Side-chain replacements in a minibinder against a GIY-YIG nuclease family protein

The target was a GIY-YIG nuclease family protein from Bacillaceae, possibly a single domain of it.

Target sequence: MENDKTLLENLIKEVENILPANPKYELYSEQWYVNAPDVAGCYFVWEGEHLVYIGETGNLRKRMRDLKNTLNHTLRRKIGSAMFSYHPEYKPASSKRKFTETIEQGITNYCKTHLTVSYIPLTIGRKEVEETFLNRNPKPKYNSPSYRRGV

Starting binder sequence: NEIERKRDYVPPQLKGLRINLKFLKKILKKLEDDGPNADQSHRKKEIRRSIRDLEKAEKKLEKKAKELEEEEQ

Structure prediction before any mutation:
Amino acid sequence: MENDKTLLENLIKEVENILPANPKYELYSEQWYVNAPDVAGCYFVWEGEHLVYIGETGNLRKRMRDLKNTLNHTLRRKIGSAMFSYHPEYKPASSKRKFTETIEQGITNYCKTHLTVSYIPLTIGRKEVEETFLNRNPKPKYNSPSYRRGV
Amino acid sequence: NEIERKRDYVPPQLKGLRINLKFLKKILKKLEDDGPNADQSHRKKEIRRSIRDLEKAEKKLEKKAKELEEEEQ
Repeated sequence: MENDKTLLENLIKEVENILPANPKYELYSEQWYVNAPDVAGCYFVWEGEHLVYIGETGNLRKRMRDLKNTLNHTLRRKIGSAMFSYHPEYKPASSKRKFTETIEQGITNYCKTHLTVSYIPLTIGRKEVEETFLNRNPKPKYNSPSYRRGV
Repeated sequence: NEIERKRDYVPPQLKGLRINLKFLKKILKKLEDDGPNADQSHRKKEIRRSIRDLEKAEKKLEKKAKELEEEEQ
């Protein structure tokens, strides 16, 4: 007899099994913005074959727009901290303040050339799927609290 | 190759969506089999809404998959 925990564990296993076959799109590609469904889900950011960020959202289409804007999503802020913290112009960004134009352009170039995204539509269960990936060791690079070398 | 990218995009996302539909329908069936319960009424409503949302998205993705097949013929 299946209980809720067993069903959830099966969902998580099935999601993990299909994830390698999910298409990866360039992070800022217009095609996946147009095609992203207006539904909840998990999204996965990749650098080559390495998972570097996992997130969940109530709306995949809207979240994909947020990924472009340092003010609207933490991913760009974490990339800036990881890659540009030693830059003379560096100051931490927040939901109210972007980096300088030079650093913002550097982040955009990095994302366009090195990062891809895939997503899986999921309503109920998406937070548990996210938690599974966040509990990996090591945690995805941009989900980590620290980005400095030696931490 | 754009046509190959469109094919890869649509079928795997349909597979993922359908996995979640299967999960939700199993949960709903269990809740319905337990009979009337006020505490479970909110959960049933939430799950039914989630199923409707995924079925709507499924129809859109199926339409796109069909369009890709027609382009290849």

All structures and binding outcomes were computed, and none was measured.

1. Asn20 to Asp, Leu54 to Tyr and Lys64 to Ile were made in the starting binder, the initial baseline. Predicted binding dropped sharply, and the mutant had no reliable pose. Asn20, in the binder's first helix, had lain against target Leu122 and hydrogen-bonded to the Thr123 side chain and the backbone of Thr123 and Ile124. In the second helix, Leu54 had touched target Thr123 and Lys64 had hydrogen-bonded to target Asn35. Asp and Ile lack side-chain hydrogen-bond donors and Tyr adds bulk, so any of the replacements could have been responsible.

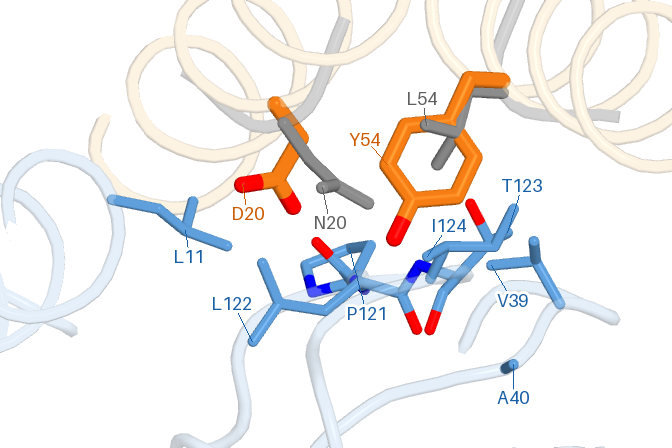
Asn20 to Asp and Leu54 to Tyr overlaid on the baseline pose near target Val39 and Pro121 to Ile124, with old side chains gray, new ones orange and target residues blue. Each close-up shows one of several predicted models, with close polar atoms joined by dashes; only those that persist from model to model count as bonds in the text.

2. Ile19 to Val, Asn20 to Glu and Ile47 to Leu: a much worse binder by prediction, with no dependable placement. Ile19 had rested on target Glu14 and Ile18, and Ile47 on target Ile124. Those replacements were conservative, whereas Glu20 brought length and charge to a hydrogen-bonding site. It was the likeliest cause, but was not tested alone.

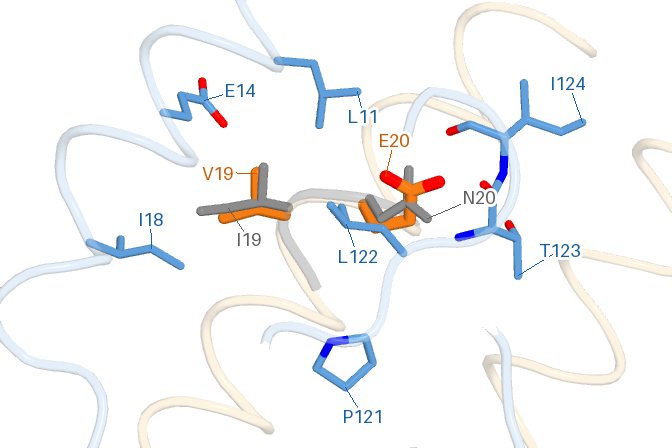
Asn20 to Glu and Ile19 to Val overlaid on the baseline pose near target Leu11, Glu14, Ile18 and Pro121 to Ile124.

3. Per the model, Glu46 to Lys probably lowered affinity greatly, and the pose became uncertain. Glu46, in the second helix, had leaned on target Ile124 without a steady salt bridge. That contact did not explain why reversing the charge cost so much.

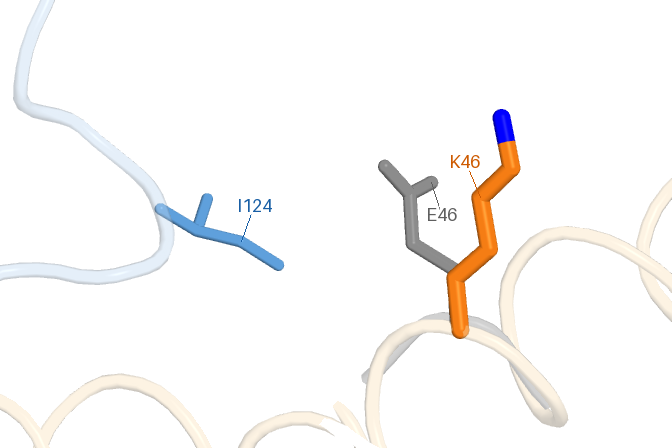
Glu46 to Lys beside target Ile124.

4. The mutant with Gly16 to Arg, Ile27 to Arg and Glu46 to Asp was predicted to bind far less strongly and found no convincing pose. Gly16 had only grazed target Ile18, Ile120 and Pro121, while Ile27 had sat against target Leu7. Both arginines put long, charged side chains next to nonpolar surface, and Asp46 shortened the reach toward target Ile124. Their effects could not be separated.

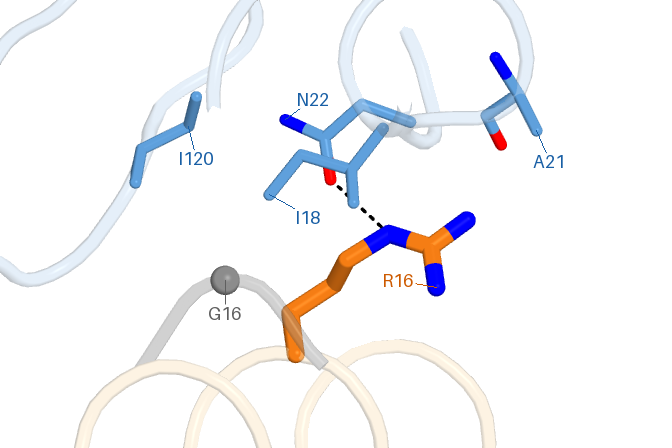
Gly16 to Arg near target Ile18, Ala21, Asn22 and Ile120.

5. When Phe23 to Trp, Glu46 to Thr and Lys64 to Leu were applied, modelled binding weakened severely, leaving no trustworthy pose. Phe23 had nestled among target Leu7, Leu8, Leu11 and Ile124, where the larger indole may not have fitted. The mutant also altered a neighbor of target Ile124 and removed the amine that had bonded to target Asn35, so Trp could not be singled out.

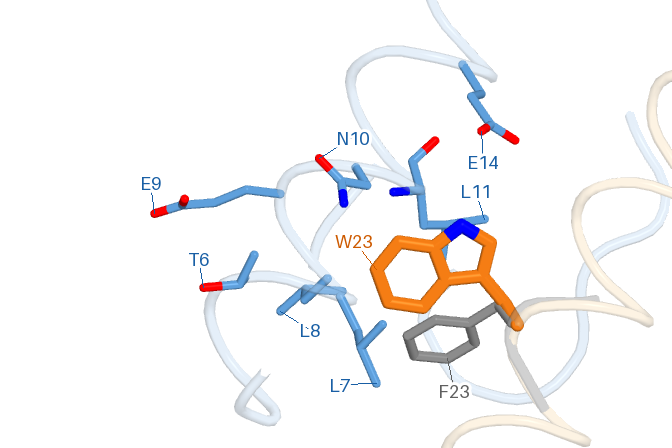
Phe23 to Trp overlaid on the baseline pose near target Leu7, Leu8, Leu11 and Glu14.

6. Given Gly16 to Ala, predicted binding dropped. Where Gly had made only a glancing contact, Ala pressed against target Ile120, and binder Asn20 lost its hydrogen bond to the target Thr123 side chain. Even a methyl group may have held the first helix slightly off the surface, an inference consistent with the Arg16 mutant.

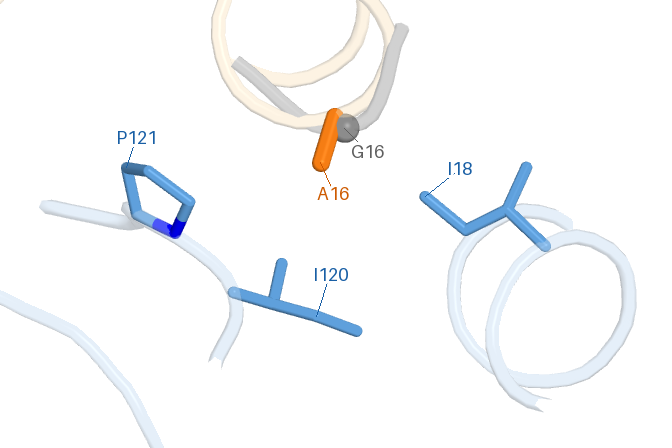
Gly16 to Ala near target Ile18, Ile120 and Pro121.

7. Ile19 to Phe: a far weaker predicted binder, with an unresolved pose. Ile19 had fitted against Glu14 and Ile18 on a target helix. Because this replacement stood alone, it suggested that greasiness was not enough there and that a broad, rigid ring was the wrong shape.

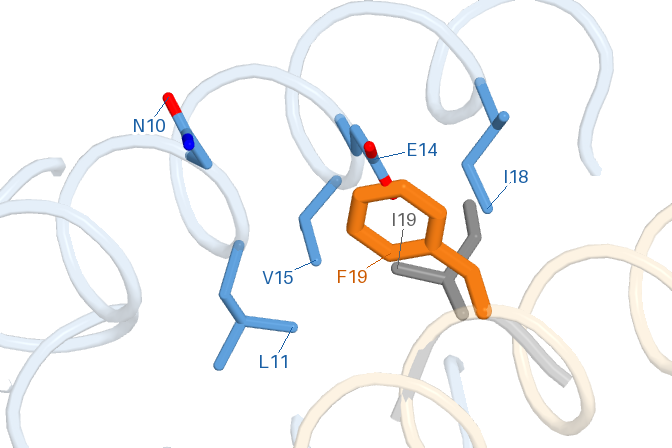
Ile19 to Phe overlaid on the baseline pose near target Leu11, Glu14, Val15 and Ile18.

8. Per the model, Asn20 to Gln with Lys22 to Arg probably lowered affinity, and no pose was well supported. Lys22 had made no lasting contact with the target. Gln kept the amide of Asn20 but set it one carbon farther out, which may have spoiled its alignment with target Thr123 and Ile124.

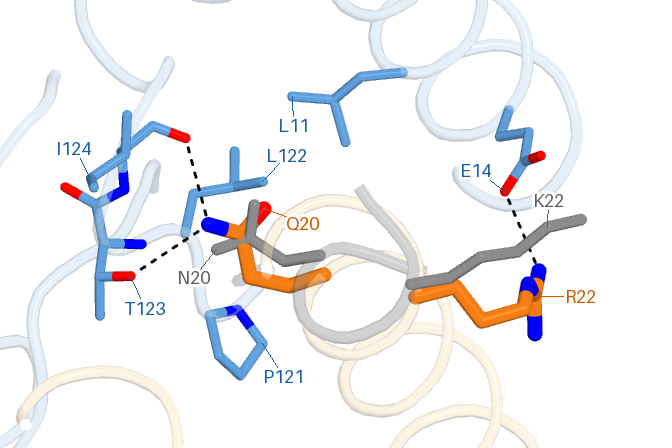
Asn20 to Gln and Lys22 to Arg near target Leu11, Glu14 and Pro121 to Ile124.

9. The mutant with Lys6 to Glu, Phe23 to Glu and Leu54 to Ile was expected to bind much less strongly and could not be placed reliably. Lys6 had no regular target partner, and Ile54 kept a nonpolar group at the position facing target Thr123. Glu23 was the chief suspect, since it exchanged a ring among the target's leucines for a carboxylate that is costly to bury.

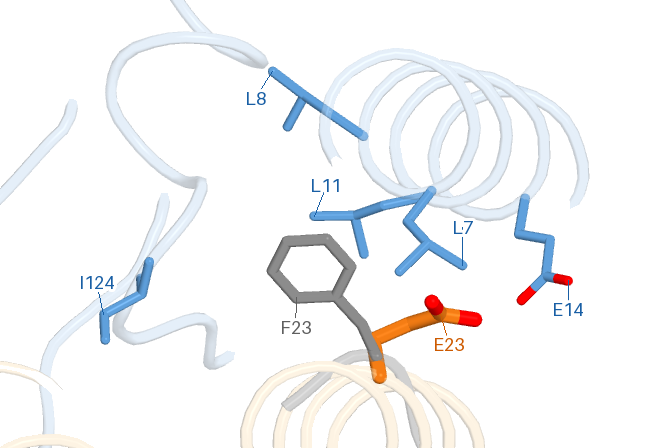
Phe23 to Glu overlaid on the baseline pose near target Leu7, Leu8, Leu11 and Ile124.

10. When Tyr9 to Lys, Gln13 to Glu and Ser50 to Phe were applied, computed binding weakened greatly and the pose was left in doubt. Tyr9 had made no steady contact, Gln13 had lain on target Tyr119, and Ser50 had sat against target Thr123 and Ile124. A phenyl ring in the place of a small serine may have collided with that loop, though the new charges could also have contributed.

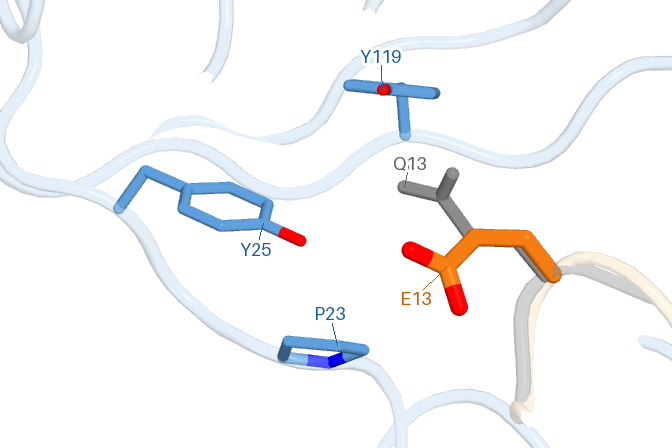
Gln13 to Glu overlaid on the baseline pose near target Pro23, Tyr25 and Tyr119.

11. Given Tyr9 to Ser, Phe23 to Tyr and Lys25 to Arg, predicted binding rose, and this mutant became the baseline. Ser9 reached target Tyr25, where Tyr9 had had no stable partner. Tyr23 stayed on target Leu7, Leu8 and Leu11 but left Ile124, while Arg25, like Lys25, made no persistent contact. Elsewhere, binder Lys22 gained a salt bridge to target Glu14, and binder Pro12 lost touch with target Ala21. The first helix may have settled a little differently, but no single replacement could be credited.

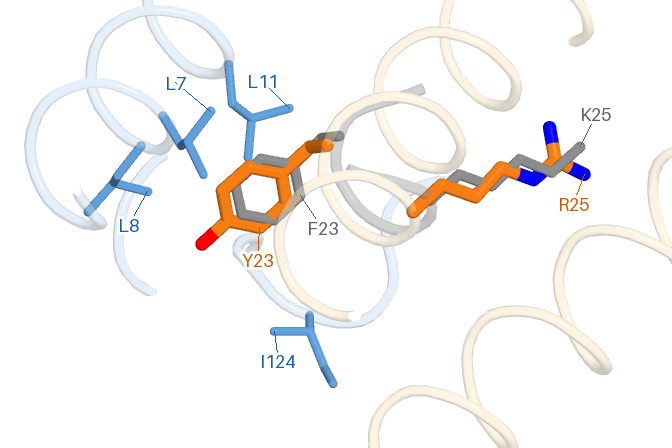
Phe23 to Tyr and Lys25 to Arg, with target Leu7, Leu8, Leu11 and Ile124.

12. Asn20 to Gln, alone on the new baseline: a much worse binder in the prediction, without a credible pose. Asn20 had still been hydrogen-bonded to target Thr123 and Ile124. With the amide chemistry unchanged, the loss pointed to side-chain length, presumably because backbone partners have little freedom to move toward a displaced amide.

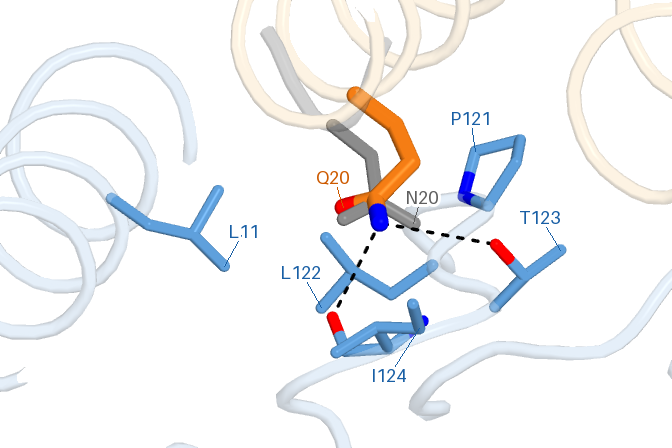
Asn20 to Gln near target Leu11 and Pro121 to Ile124.

13. Per the model, Asn20 to Gln, Lys30 to Asn and Ala57 to Glu probably lowered affinity steeply, and the placement was unreliable. In the baseline, Lys30 touched target Met1 and formed a salt bridge with target Asp4, while Ala57 rested on target Val39. Asn30 gave up the positive charge, and Glu57 brought an acid to a nonpolar contact. Gln20 alone had caused a large loss, so the cost of the others remained unknown.

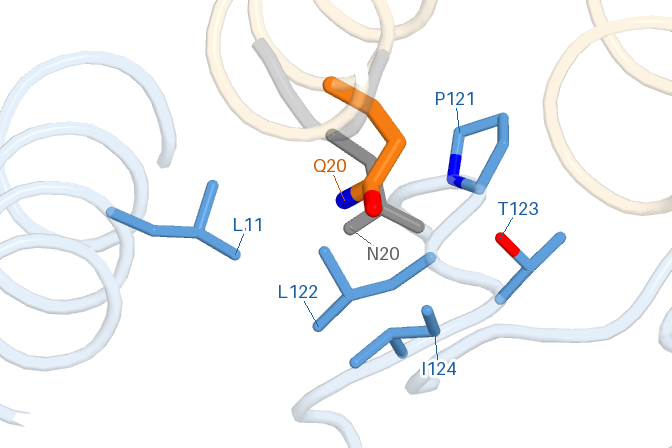
Asn20 to Gln, from the triple mutant, near target Leu11 and Pro121 to Ile124.

14. The Glu46 to Lys mutant of the current baseline was predicted to bind far less strongly, again without a settled pose. Glu46 had still touched only target Ile124. The result had now appeared in two backgrounds, perhaps through longer-range electrostatics or an effect on the binder's own fold, but the contacts gave no answer.

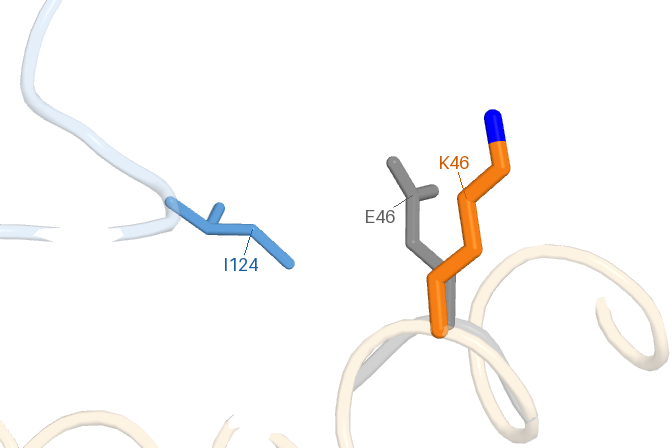
Glu46 to Lys overlaid on the baseline pose beside target Ile124.

15. When Gln13 to His and Lys22 to Arg were applied, modelled binding strengthened, and both were carried into the baseline. Gln13 had by then been touching target Pro37 and Tyr119, with hydrogen bonds to Tyr119 and the Asn35 backbone. His13 instead lay against target Pro23, Tyr25 and Tyr119, a cluster of rings that may suit a flat imidazole. Arg22 kept the salt bridge to target Glu14, and binder Lys30 gained a hydrogen bond to the target Glu2 backbone. The gain belonged to the pair, although it made Arg22 an unlikely cause of the loss in mutant 8.

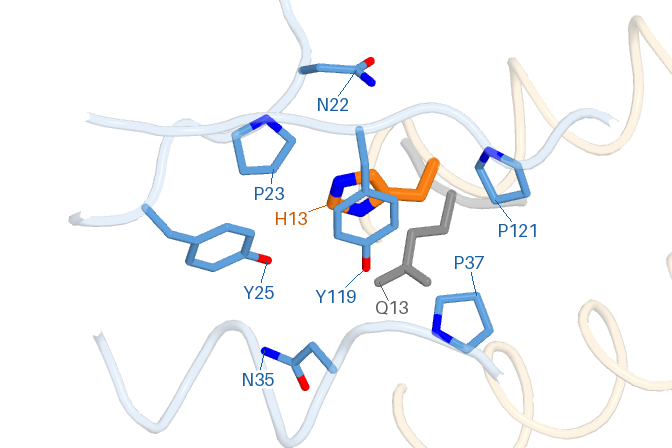
Gln13 to His near target Pro23, Tyr25, Asn35, Pro37 and Tyr119.

16. Given Asn20 to Gln and Glu62 to Gln, predicted binding dropped sharply. This time a pose was available. Gln20 kept target Leu122 and the hydrogen bond to the Ile124 backbone, but no longer bonded to Thr123. Position 62 stayed out of steady contact. Binder Ser50 and Ala57 came off target Ile124 and Val39, while binder Lys6 and Ser9 picked up target Gln31 and Pro23. The longer amide appeared to have shifted the binder, and the added contacts did not compensate.

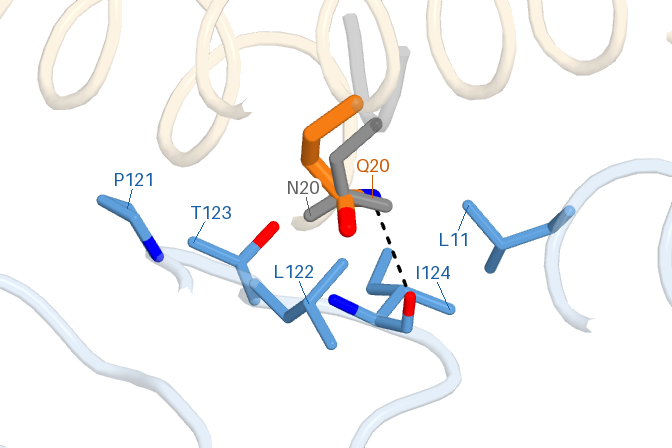
Asn20 to Gln, from the double mutant, near target Leu11 and Pro121 to Ile124.

17. Leu17 to Phe and Lys26 to Arg: essentially no change in predicted binding, so the baseline stood. Phe17 kept the contact with target Pro121 and added Pro37. Arg26 stayed on target Leu7 but lacked the salt bridge that Lys26 had made to target Glu2, and binder His13 lost target Tyr25. Gains and losses may have cancelled, or each may have mattered little.

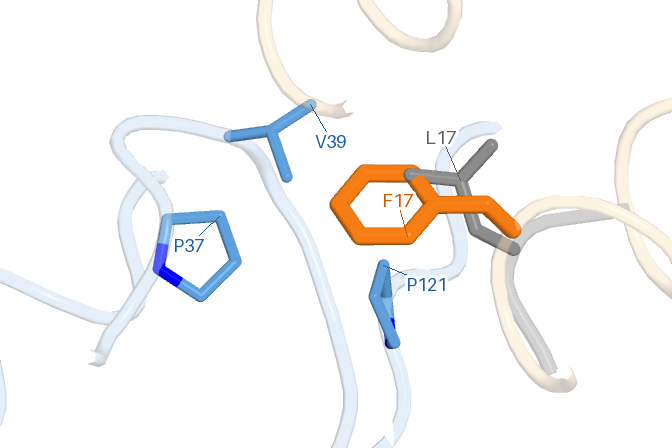
Leu17 to Phe near target Pro37, Val39 and Pro121.

18. Per the model, Ser50 to Gly probably boosted affinity, and it joined the baseline. Ser50 had sat against target Thr123 and Ile124, whereas Gly50 hydrogen-bonded to Thr123 through its own backbone. Removing the side chain probably let the second helix approach the loop more closely, which also fitted the result with Phe50. Binder Asn20 lost its bond to the Thr123 side chain, as in mutant 6, so that bond appeared dispensable here.

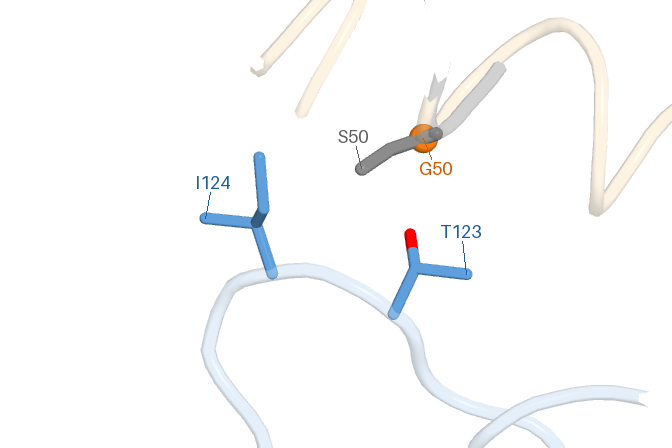
Ser50 to Gly beside target Thr123 and Ile124.

19. The mutant with Ser9 to Gln, Leu17 to Phe and Tyr23 to Phe was predicted to bind much less strongly and was not kept. Gln9 lost the contact Ser9 had with target Pro23, Phe17 again added target Pro37, and Phe23 traded target Leu8 for Ile124. Binder Asn20 gained a hydrogen bond to the target Pro121 backbone and lost the one to Ile124. Binder Gly50 lost its bond to target Thr123, and binder His13 left target Tyr119. The interface seemed to have slipped, though no replacement was isolated as the cause.

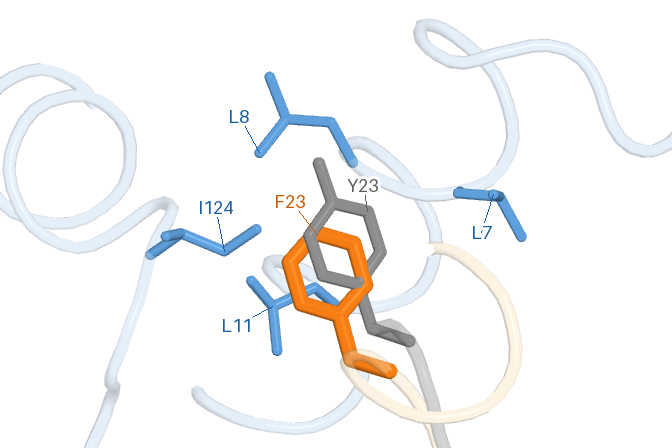
Tyr23 to Phe near target Leu7, Leu8, Leu11 and Ile124.

The best design was mutant 18, which carried Tyr9 to Ser, Gln13 to His, Lys22 to Arg, Phe23 to Tyr, Lys25 to Arg and Ser50 to Gly. It had a confidently modelled interface and was predicted to bind far better than the starting binder.

Final binder sequence: NEIERKRDSVPPHLKGLRINLRYLRKILKKLEDDGPNADQSHRKKEIRRGIRDLEKAEKKLEKKAKELEEEEQ

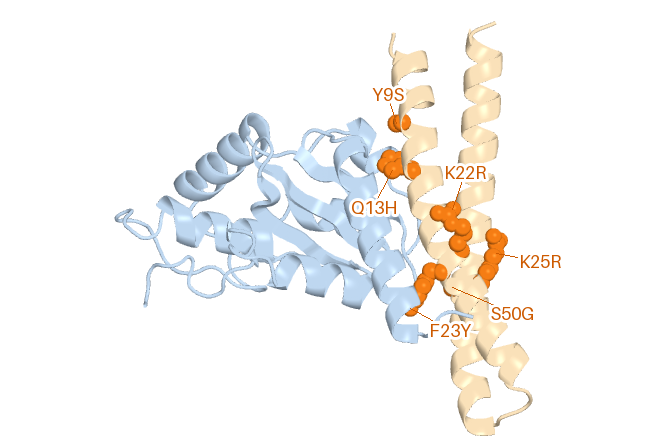
The final complex, with the target pale blue, the binder pale orange and side chains that differ from the start shown as orange spheres.

The predictions favored a close fit to the target loop from Leu122 to Ile124. Binder position 20 needed the short amide of Asn, bonded to the loop's backbone, and position 50 did best as Gly, with Leu24 and Leu54 packing alongside. Position 16 also preferred Gly. On the target's nonpolar helical surface, the favored binder had Ile19 against Ile18, and Tyr23 and Ile27 against the leucine patch. Toward target Pro23, Tyr25 and Tyr119 it had a small Ser9 and a flat His13, although these, like Tyr23, were gained only in combination. Binder Arg22 paired with target Glu14, Lys26 with target Glu2, and Lys30 and Arg43 with target Asp4.

The clearest things to avoid, by prediction, were Gln at binder position 20, Ala at 16, Phe at 19 and Lys in place of Glu46. Acids at 20, Glu or Trp at 23, Arg at 16 or 27 and Phe at 50 were disfavored on weaker evidence, since each came with other replacements.